Designing a minibinder for a DinB family protein

A site made mostly of loops poses an awkward chemical problem. Exposed backbone groups and polar side chains lie beside greasy patches, and a binder has to make up for every hydrogen bond to water that it displaces. Here the site belongs to a DinB family protein from Bacteroidota, and the binder is a helical minibinder of 94 residues. All structures are computed, so every effect on binding is a prediction rather than a measurement.

Target sequence: MNAATAEAERFISMYRQQVYQTIDLVSPVPSANYTITPVDNEQMFMGSRVNRINIGTLLRHLIIAESHWFSHLAQIQPGDTIPIPQNASEVAGIADGRPLTDKLLEVCGAGIDTVASLSAGQLTTEFVFVGRRFSVMGFLWSLFAHHAYHKGQIDQLMRELGQLPMEYMEYREKQAVIG

Starting binder: MTPEEKEDFLIELALEIFDQVVNDPGVGDLDPEKVKEFKAKLAKMTDPKEIGKEMVEFLRENLDEKSLAENGELVNILEAFAEDPDTIMDEIFS

Backbone model:
Amino acid sequence: MNAATAEAERFISMYRQQVYQTIDLVSPVPSANYTITPVDNEQMFMGSRVNRINIGTLLRHLIIAESHWFSHLAQIQPGDTIPIPQNASEVAGIADGRPLTDKLLEVCGAGIDTVASLSAGQLTTEFVFVGRRFSVMGFLWSLFAHHAYHKGQIDQLMRELGQLPMEYMEYREKQAVIG
Amino acid sequence: MTPEEKEDFLIELALEIFDQVVNDPGVGDLDPEKVKEFKAKLAKMTDPKEIGKEMVEFLRENLDEKSLAENGELVNILEAFAEDPDTIMDEIFS
């Protein structure tokens, strides 16, 4: 197995489990609690697009970002620029609760299929996002880290709501080698 | 990064957002030559706040209400940039 494609297979394994963890993390949260915003002021803002930090907005942010990034990586050419995400309409009309986690799982599946289809050459392709240069494989790890960052915010929100979250390393397939 | 290099980077990010709006296929009747002349005007400017104000003004004068609404997130980012250019970092890297 080529070293580049072996790294992509490890990404797929770990990313799938991370998405499962996010889904399982929020599964006990009543949909009505998705909008509870314990700290609702500008010091919490992550720009104008994520200026209310609650479970609902963070899940939507993950769906929008990951769907956008995977769709562009599927057809990336050397020197391309991935545009800033604008697919808020992609989550429009999706209710809080299970509909959101179903959508996240859908995005995960499509993303995994995309990564699995990439050649070693495509994984080393360089492109620009927000004025910075990435390789495809490096950007995939950045995407993984970005998901983990927001999952940590969700975990904190659940604790503030009095909802004890599951252990973050509790994997679904307990006998499987992860990664 | 020098202060000048940082300002240039922030302006380049704002230009990426501006380009994304004017190149939206839903923005139908915008004259490409008018955009080209406007960008030439911006290239002569150095103050990020003034560049941001010009971008927002150009979009509001030349796009219809439907196009502005469909690009509302990006226009809001440019408005925030015009008030405080450093805010574009938070918008883009979240």

The binder meets the target through helices 1, 4 and 5 and its terminal residue. Each candidate adds mutations to the current lead, the best binder so far, which at first is the starting design.

Binder Glu16 in helix 1 grazes target Val130 and Gly131. In helix 4, Leu74 rests on target Gln86, and Ile77 brushes target Ser48 and Arg49. Would p.Glu16Tyr + p.Leu74Met + p.Ile77Tyr strengthen the binder's grip? No, the predicted grip weakens, and no reliable pose emerges. The tyrosines may be too bulky, but no single mutation can be blamed.

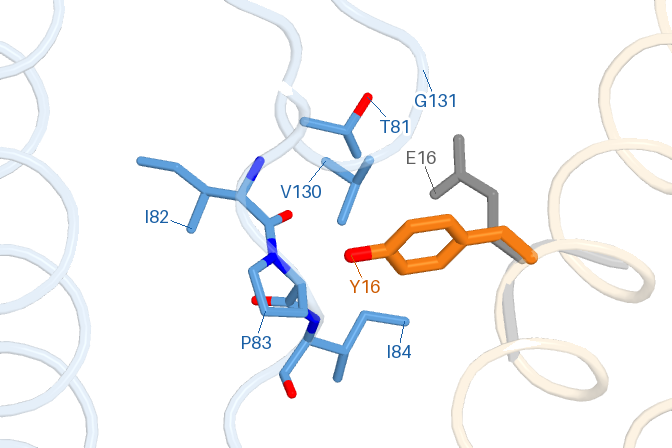
Mutation p.Glu16Tyr laid onto the earlier pose near target Ile84, Val130 and Gly131, with the old side chain gray, the new one orange and target residues blue. Here and below, any dashes link polar atoms that lie close in one sampled model; a bond that most other predictions lack is treated as absent in the text.

Binder Phe9 in helix 1 lies against target Gly131, and Ile77 skims target Ser48 and Arg49. Glu91 in helix 5 sits on target Gly47 and Ser48, hydrogen bonding to Ser48 and, through its own backbone, to Arg49. If we swap in p.Phe9Gly + p.Ile77Leu + p.Glu91Tyr, does the binder hold on any differently? Yes, it is predicted to lose hold. Its placement becomes uncertain, perhaps because glycine loosens a helix or tyrosine disrupts those bonds.

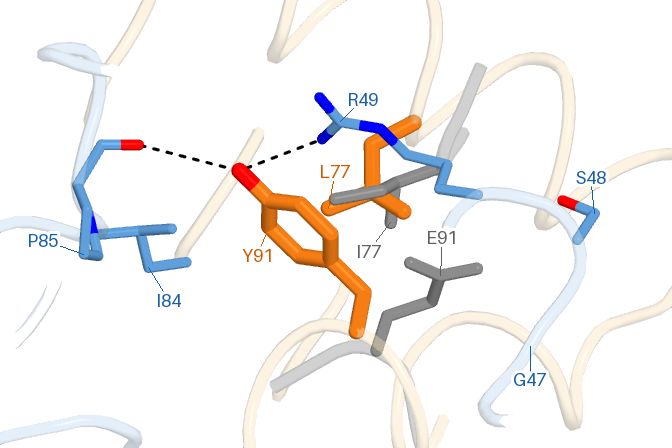
Mutations p.Glu91Tyr + p.Ile77Leu near target Gly47, Ser48, Arg49 and Ile84.

Close to Glu91 and its bonds with target Ser48, binder Phe93 leans on target Val130 and Arg132. What is p.Glu91Lys + p.Phe93Leu likely to do to binding? Likely nothing, by the prediction, so the current lead stays. Both new residues merely graze the target loop around Gly47. These thinner contacts do not explain why the outcome holds level.

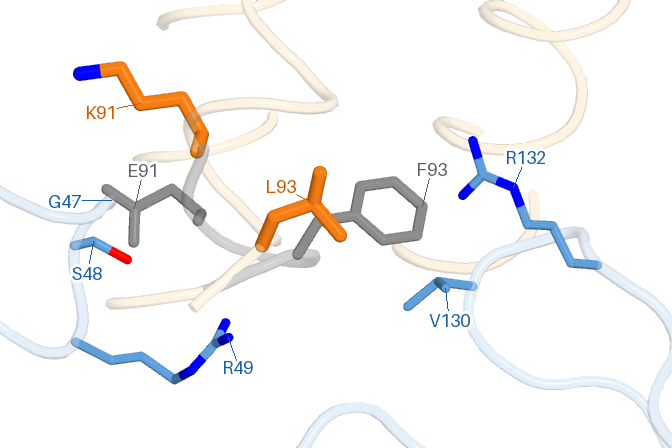
Mutations p.Glu91Lys + p.Phe93Leu with target Gly47, Ser48, Arg49, Val130 and Arg132.

Binder Leu13 in helix 1 touches target Val130, while Glu91 holds the target's Ser48 loop. Is the p.Leu13Thr + p.Glu91Gln variant a weaker or stronger partner? Weaker, the modelling suggests, with no dependable pose. Threonine suits helices less well than leucine, and glutamine removes a charge. Either could matter.

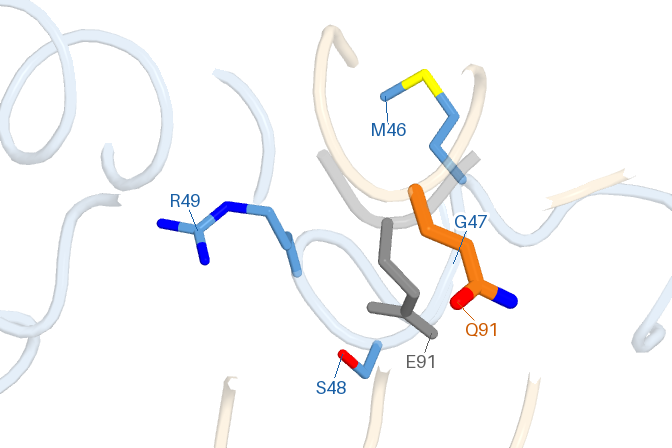
Mutation p.Glu91Gln beside target Met46 through Arg49.

Binder Glu16 only just reaches target Val130 and Gly131. How should we characterise the effect of p.Glu16Asp? Unfavourable: predicted binding suffers, and the complex is no longer well defined. So light a contact hardly explains this, though aspartate's poorer fit in helices might.

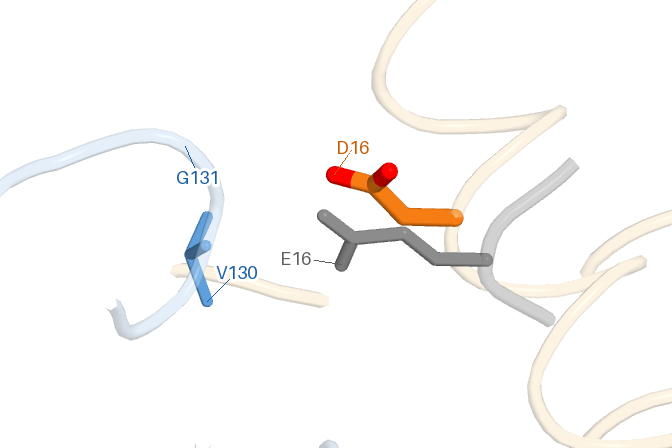
Mutation p.Glu16Asp near target Val130 and Gly131.

Binder Phe9 covers target Gly131, and Leu74 meets target Gln86. Does p.Phe9Val + p.Leu74Ile reduce binding? Yes, it reduces computed binding and leaves no convincing pose. Both replacements stay hydrophobic but branch next to the backbone, which may strain their helices.

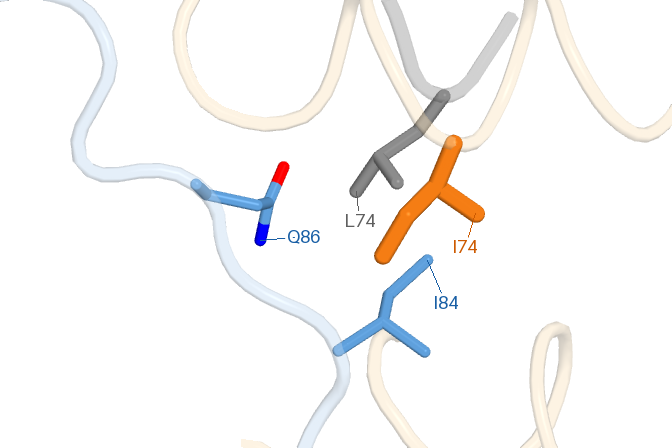
Mutation p.Leu74Ile with target Ile84 and Gln86.

Binder Glu91 hydrogen bonds to both the backbone and the side chain of target Ser48. Would p.Glu91Ile strengthen the grip? No, the modelled grip weakens, and the binder cannot be placed reliably. Isoleucine's side chain forms no hydrogen bonds, a plausible handicap against this polar loop.

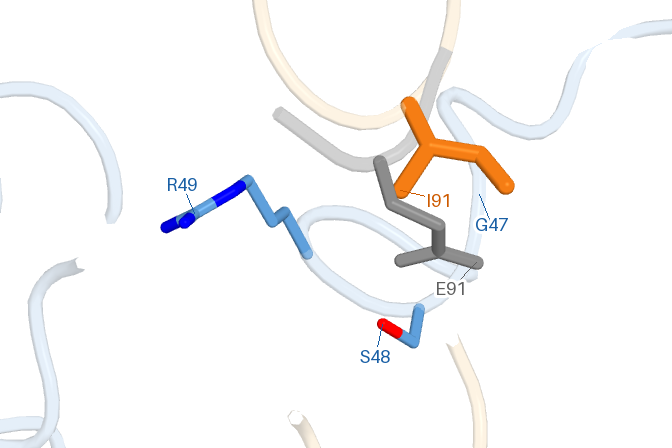
Mutation p.Glu91Ile beside target Gly47, Ser48 and Arg49.

Binder Gln20 in helix 1 lies on target Pro83 and Ile84 and hydrogen bonds to the latter's backbone. Glu16 skims target Val130 and Gly131, and Asp90 in helix 5 brushes target Met46 and Gly47. With p.Glu16Arg + p.Gln20Thr + p.Asp90Glu, does the binder hold on any differently? Yes, it is expected to lose hold, and its pose is uncertain. Gln20 has the most contact to lose, but this candidate cannot separate the causes.

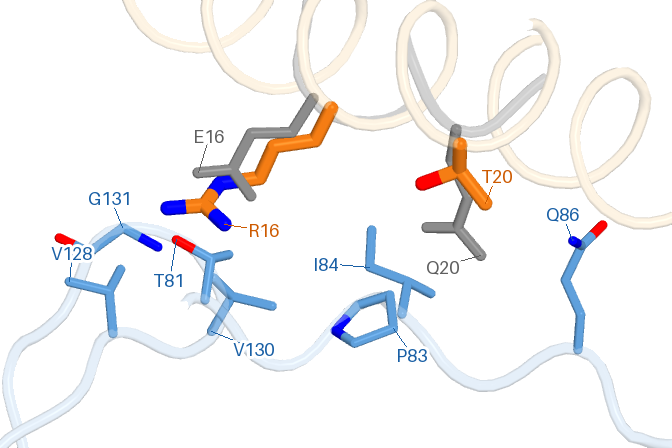
Mutations p.Glu16Arg + p.Gln20Thr laid onto the earlier pose near target Pro83, Ile84, Val130 and Gly131.

Binder Glu91 fits against target Gly47 and Ser48. What is p.Glu91Tyr alone likely to do to binding? Likely diminish it, according to the prediction. No trustworthy pose appears, which suggests that a large ring, even with a hydroxyl, suits this loop poorly.

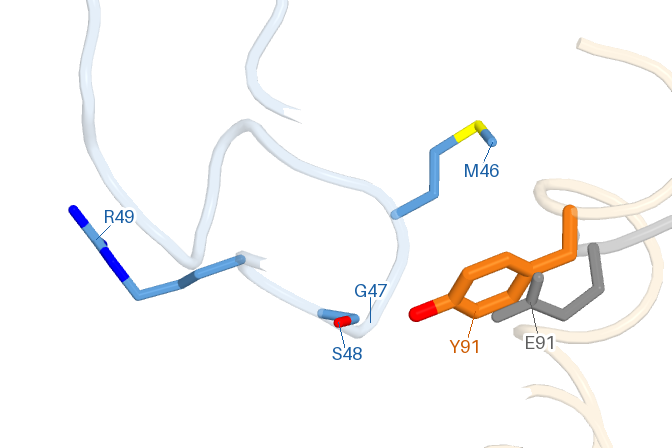
Mutation p.Glu91Tyr beside target Met46 through Arg49.

Binder Glu70 in helix 4 makes glancing contact with target Gln86. Is the p.Glu70His variant a weaker or stronger partner? Apparently neither, in the model. Histidine touches Gln86 just as lightly, so the position seems peripheral, and the mutation is left behind.

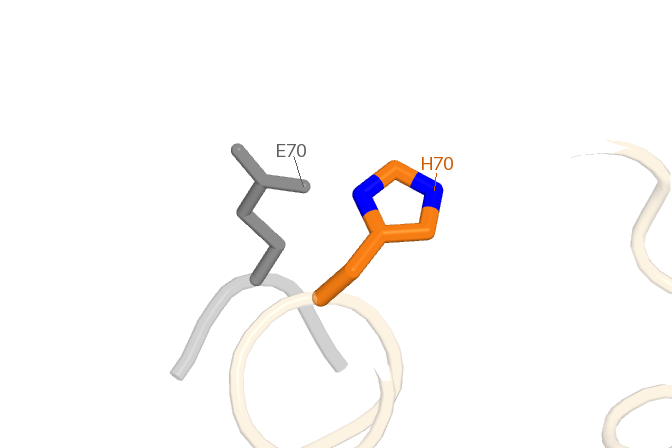
Mutation p.Glu70His, with no target residue close enough to draw.

Binder Asp90 sits at the fringe of target Met46 and Gly47. What is the effect of p.Asp90Gln? Neutral: predicted binding is essentially unaltered. Glutamine gains a hydrogen bond to the backbone of target Phe45, which may only repay the cost of displacing water. The starting design remains the current lead.

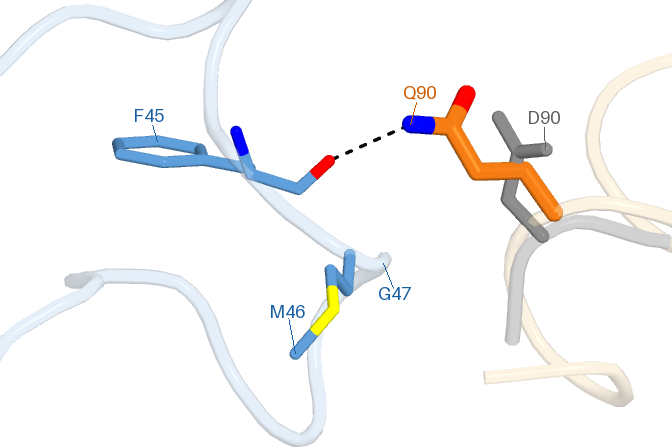
Mutation p.Asp90Gln with target Phe45, Met46 and Gly47.

Binder Gln20 rests on target Pro83 and Ile84, bonding to the Ile84 backbone. Does p.Gln20Thr by itself reduce binding? Yes, computed binding falls, and no clear pose remains. Threonine is probably too short to supply the same packing and hydrogen bond.

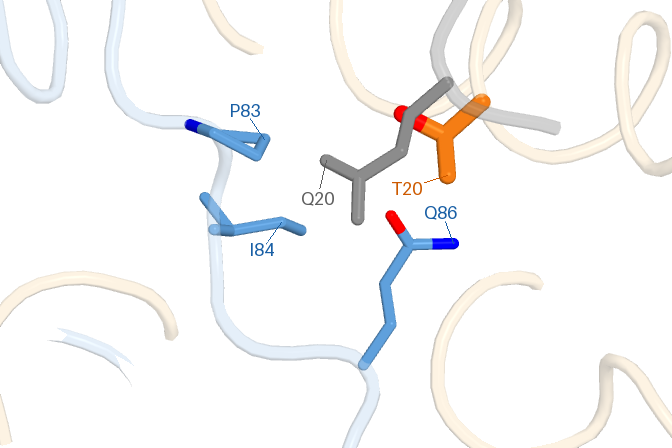
Mutation p.Gln20Thr near target Pro83, Ile84 and Gln86.

Binder Phe9 contacts target Gly131, and Glu91 bonds to the target's Ser48 loop. Would p.Phe9Glu + p.Glu91Asp strengthen the grip? Yes, predicted binding strengthens, and this candidate becomes the current lead. Asp91 keeps glutamate's contacts and adds a hydrogen bond to the backbone of target Arg49, while Glu9 has no lasting contact. In helix 4, binder Asn71 now hydrogen bonds to target Gln86, and Glu73 settles on target Ala88 and bonds to its backbone. Binder Leu13 leaves target Val130. The shorter acid may seat the binder better, though the credit belongs to the pair.

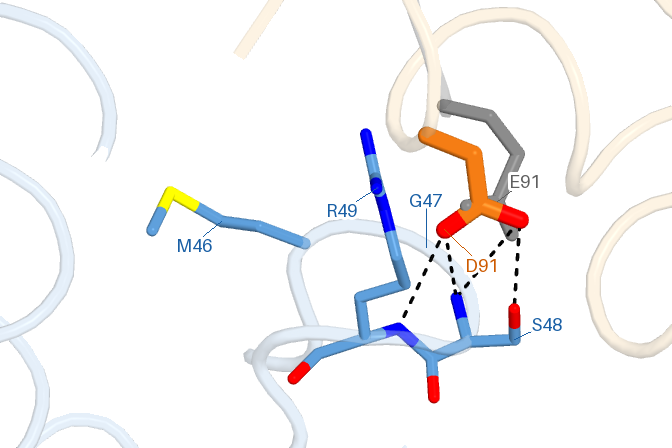
Mutation p.Glu91Asp beside target Met46 through Arg49.

Binder Glu16 still only brushes target Val130 and Gly131. If we swap in p.Glu16Ile, does the binder hold on any differently? Yes, it is predicted to hold on better, and the mutation joins the current lead. Ile16 presses against Val130, although binder Glu73 loses its packing on target Ala88. A hydrocarbon side chain probably suits the greasy valine better than either acid does.

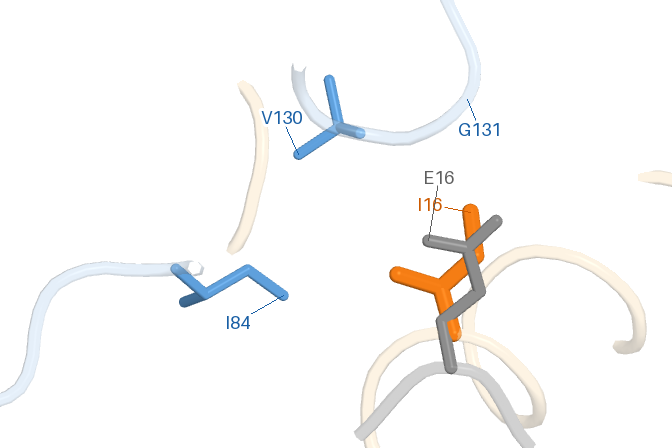
Mutation p.Glu16Ile with target Ile84, Val130 and Gly131.

The binder's terminal Ser94 lies against target Met46, and its backbone hydrogen bonds to target His61 and His146. What is p.Ser94Asn likely to do to binding? Likely nothing, the model says, so serine stays. Asparagine keeps the Met46 contact but loses the histidine bonds, hinting that they contribute little.

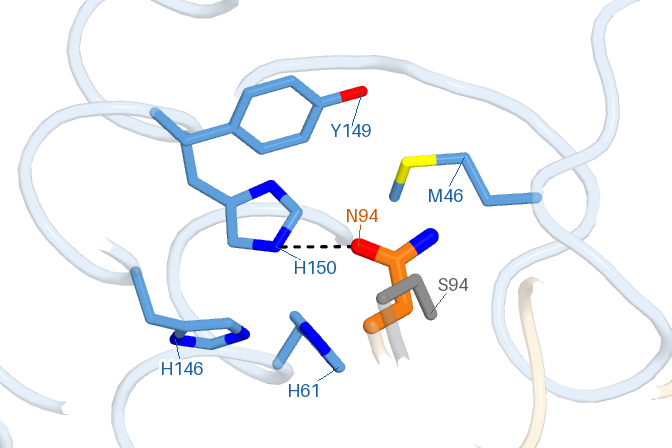
Mutation p.Ser94Asn near target Met46, His61, His146 and His150.

Binder Gln20 holds target Pro83 and Ile84, Asn71 bonds to target Gln86, and the binder's own Asp84, in a loop, has no stable target contact. Is p.Gln20Asp + p.Asn71Glu + p.Asp84Asn a weaker or stronger partner? Far weaker, it appears from the prediction. Asp20 and Glu71 preserve the hydrogen bonds, but binder residues 20 and 92 both stop packing against target Ile84. Uncovering that hydrophobic side chain while bringing new charges nearby may account for the large drop.

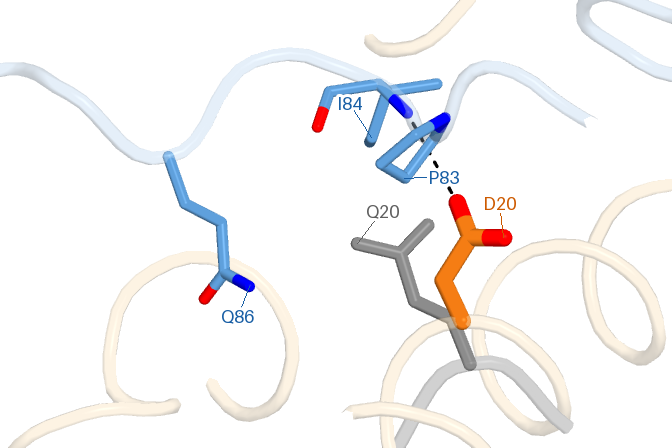
Mutation p.Gln20Asp near target Pro83, Ile84 and Gln86.

Binder Phe93 in helix 5 rests on target Val130 and Arg132. How should we characterise p.Phe93Leu on its own? Favourable: predicted binding improves, and the current lead takes it on. Leucine keeps Val130 and gives up Arg132. The contacts do not explain the gain, though a smaller side chain may fit more easily.

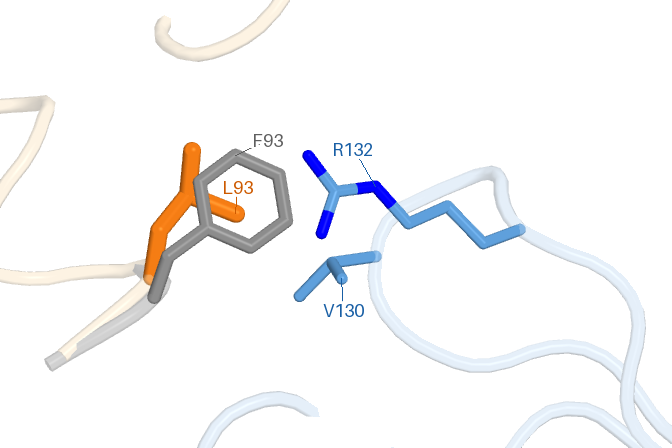
Mutation p.Phe93Leu with target Val130 and Arg132.

Binder Leu10 in helix 1 and Met89 in helix 5 make no consistent target contact, and Glu70 grazes target Gln86. Does p.Leu10Ala + p.Glu70Ala + p.Met89Leu reduce binding? No, it increases predicted binding, and all three are kept. Their own contacts are unchanged, but binder Asp91 now nestles against target Arg49, while Leu93 no longer packs against target Val130. The benefit is probably indirect and cannot be assigned to one mutation.

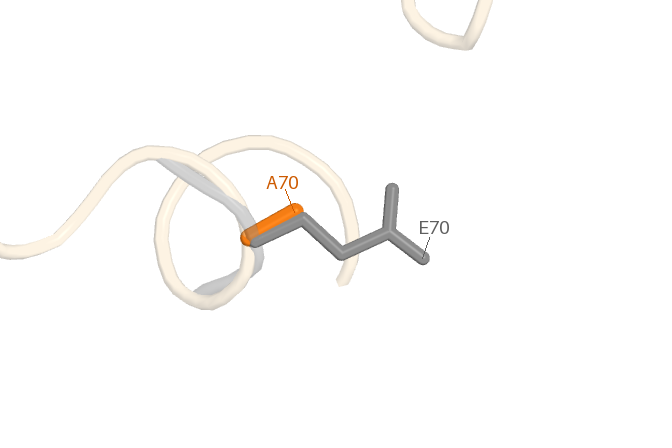
Mutation p.Glu70Ala, with no target residue near enough to show.

This candidate is the overall best, predicted to bind far better than the start and with a confidently modelled interface. It carries p.Phe9Glu + p.Leu10Ala + p.Glu16Ile + p.Glu70Ala + p.Met89Leu + p.Glu91Asp + p.Phe93Leu.

Final binder: MTPEEKEDEAIELALIIFDQVVNDPGVGDLDPEKVKEFKAKLAKMTDPKEIGKEMVEFLRENLDEKSLAANGELVNILEAFAEDPDTILDDILS

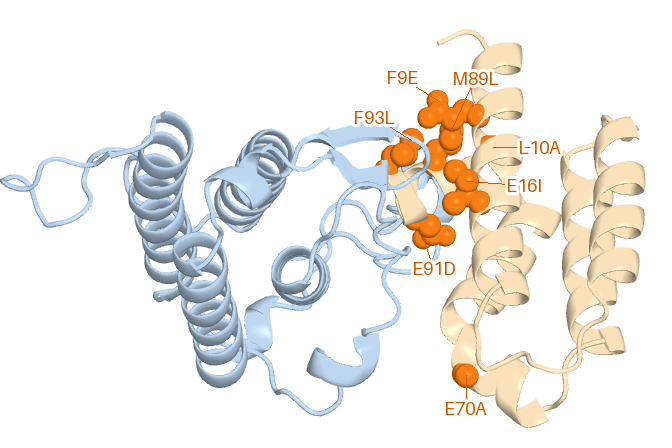
The whole final complex, with the target pale blue, the binder pale orange and side chains that differ from the start as orange spheres.

The predictions favour a binder that covers target Ile84 and Val130 with aliphatic side chains. Binder Ile16, Ile17, Leu74 and Ile92 do that job, and leucine is preferred to phenylalanine at position 93. They also favour polar groups that reach loop backbone: glutamine at binder position 20 for target Ile84, and an acid at 91 for target Gly47 through Arg49, with aspartate faring best when introduced alongside Glu9. Helix 4 adds support, as Asn71 bonds to target Gln86, Ile77 lies on target Arg49, and Glu73 forms a salt bridge with that arginine and a hydrogen bond to the backbone of target Ala88.

On the binder, the predictions argue against isoleucine or tyrosine at 91, aspartate at 16, a shorter side chain at 20, and changes that uncover target Ile84. Binder positions 70, 90 and 94 appear more tolerant, at least of the substitutions tried.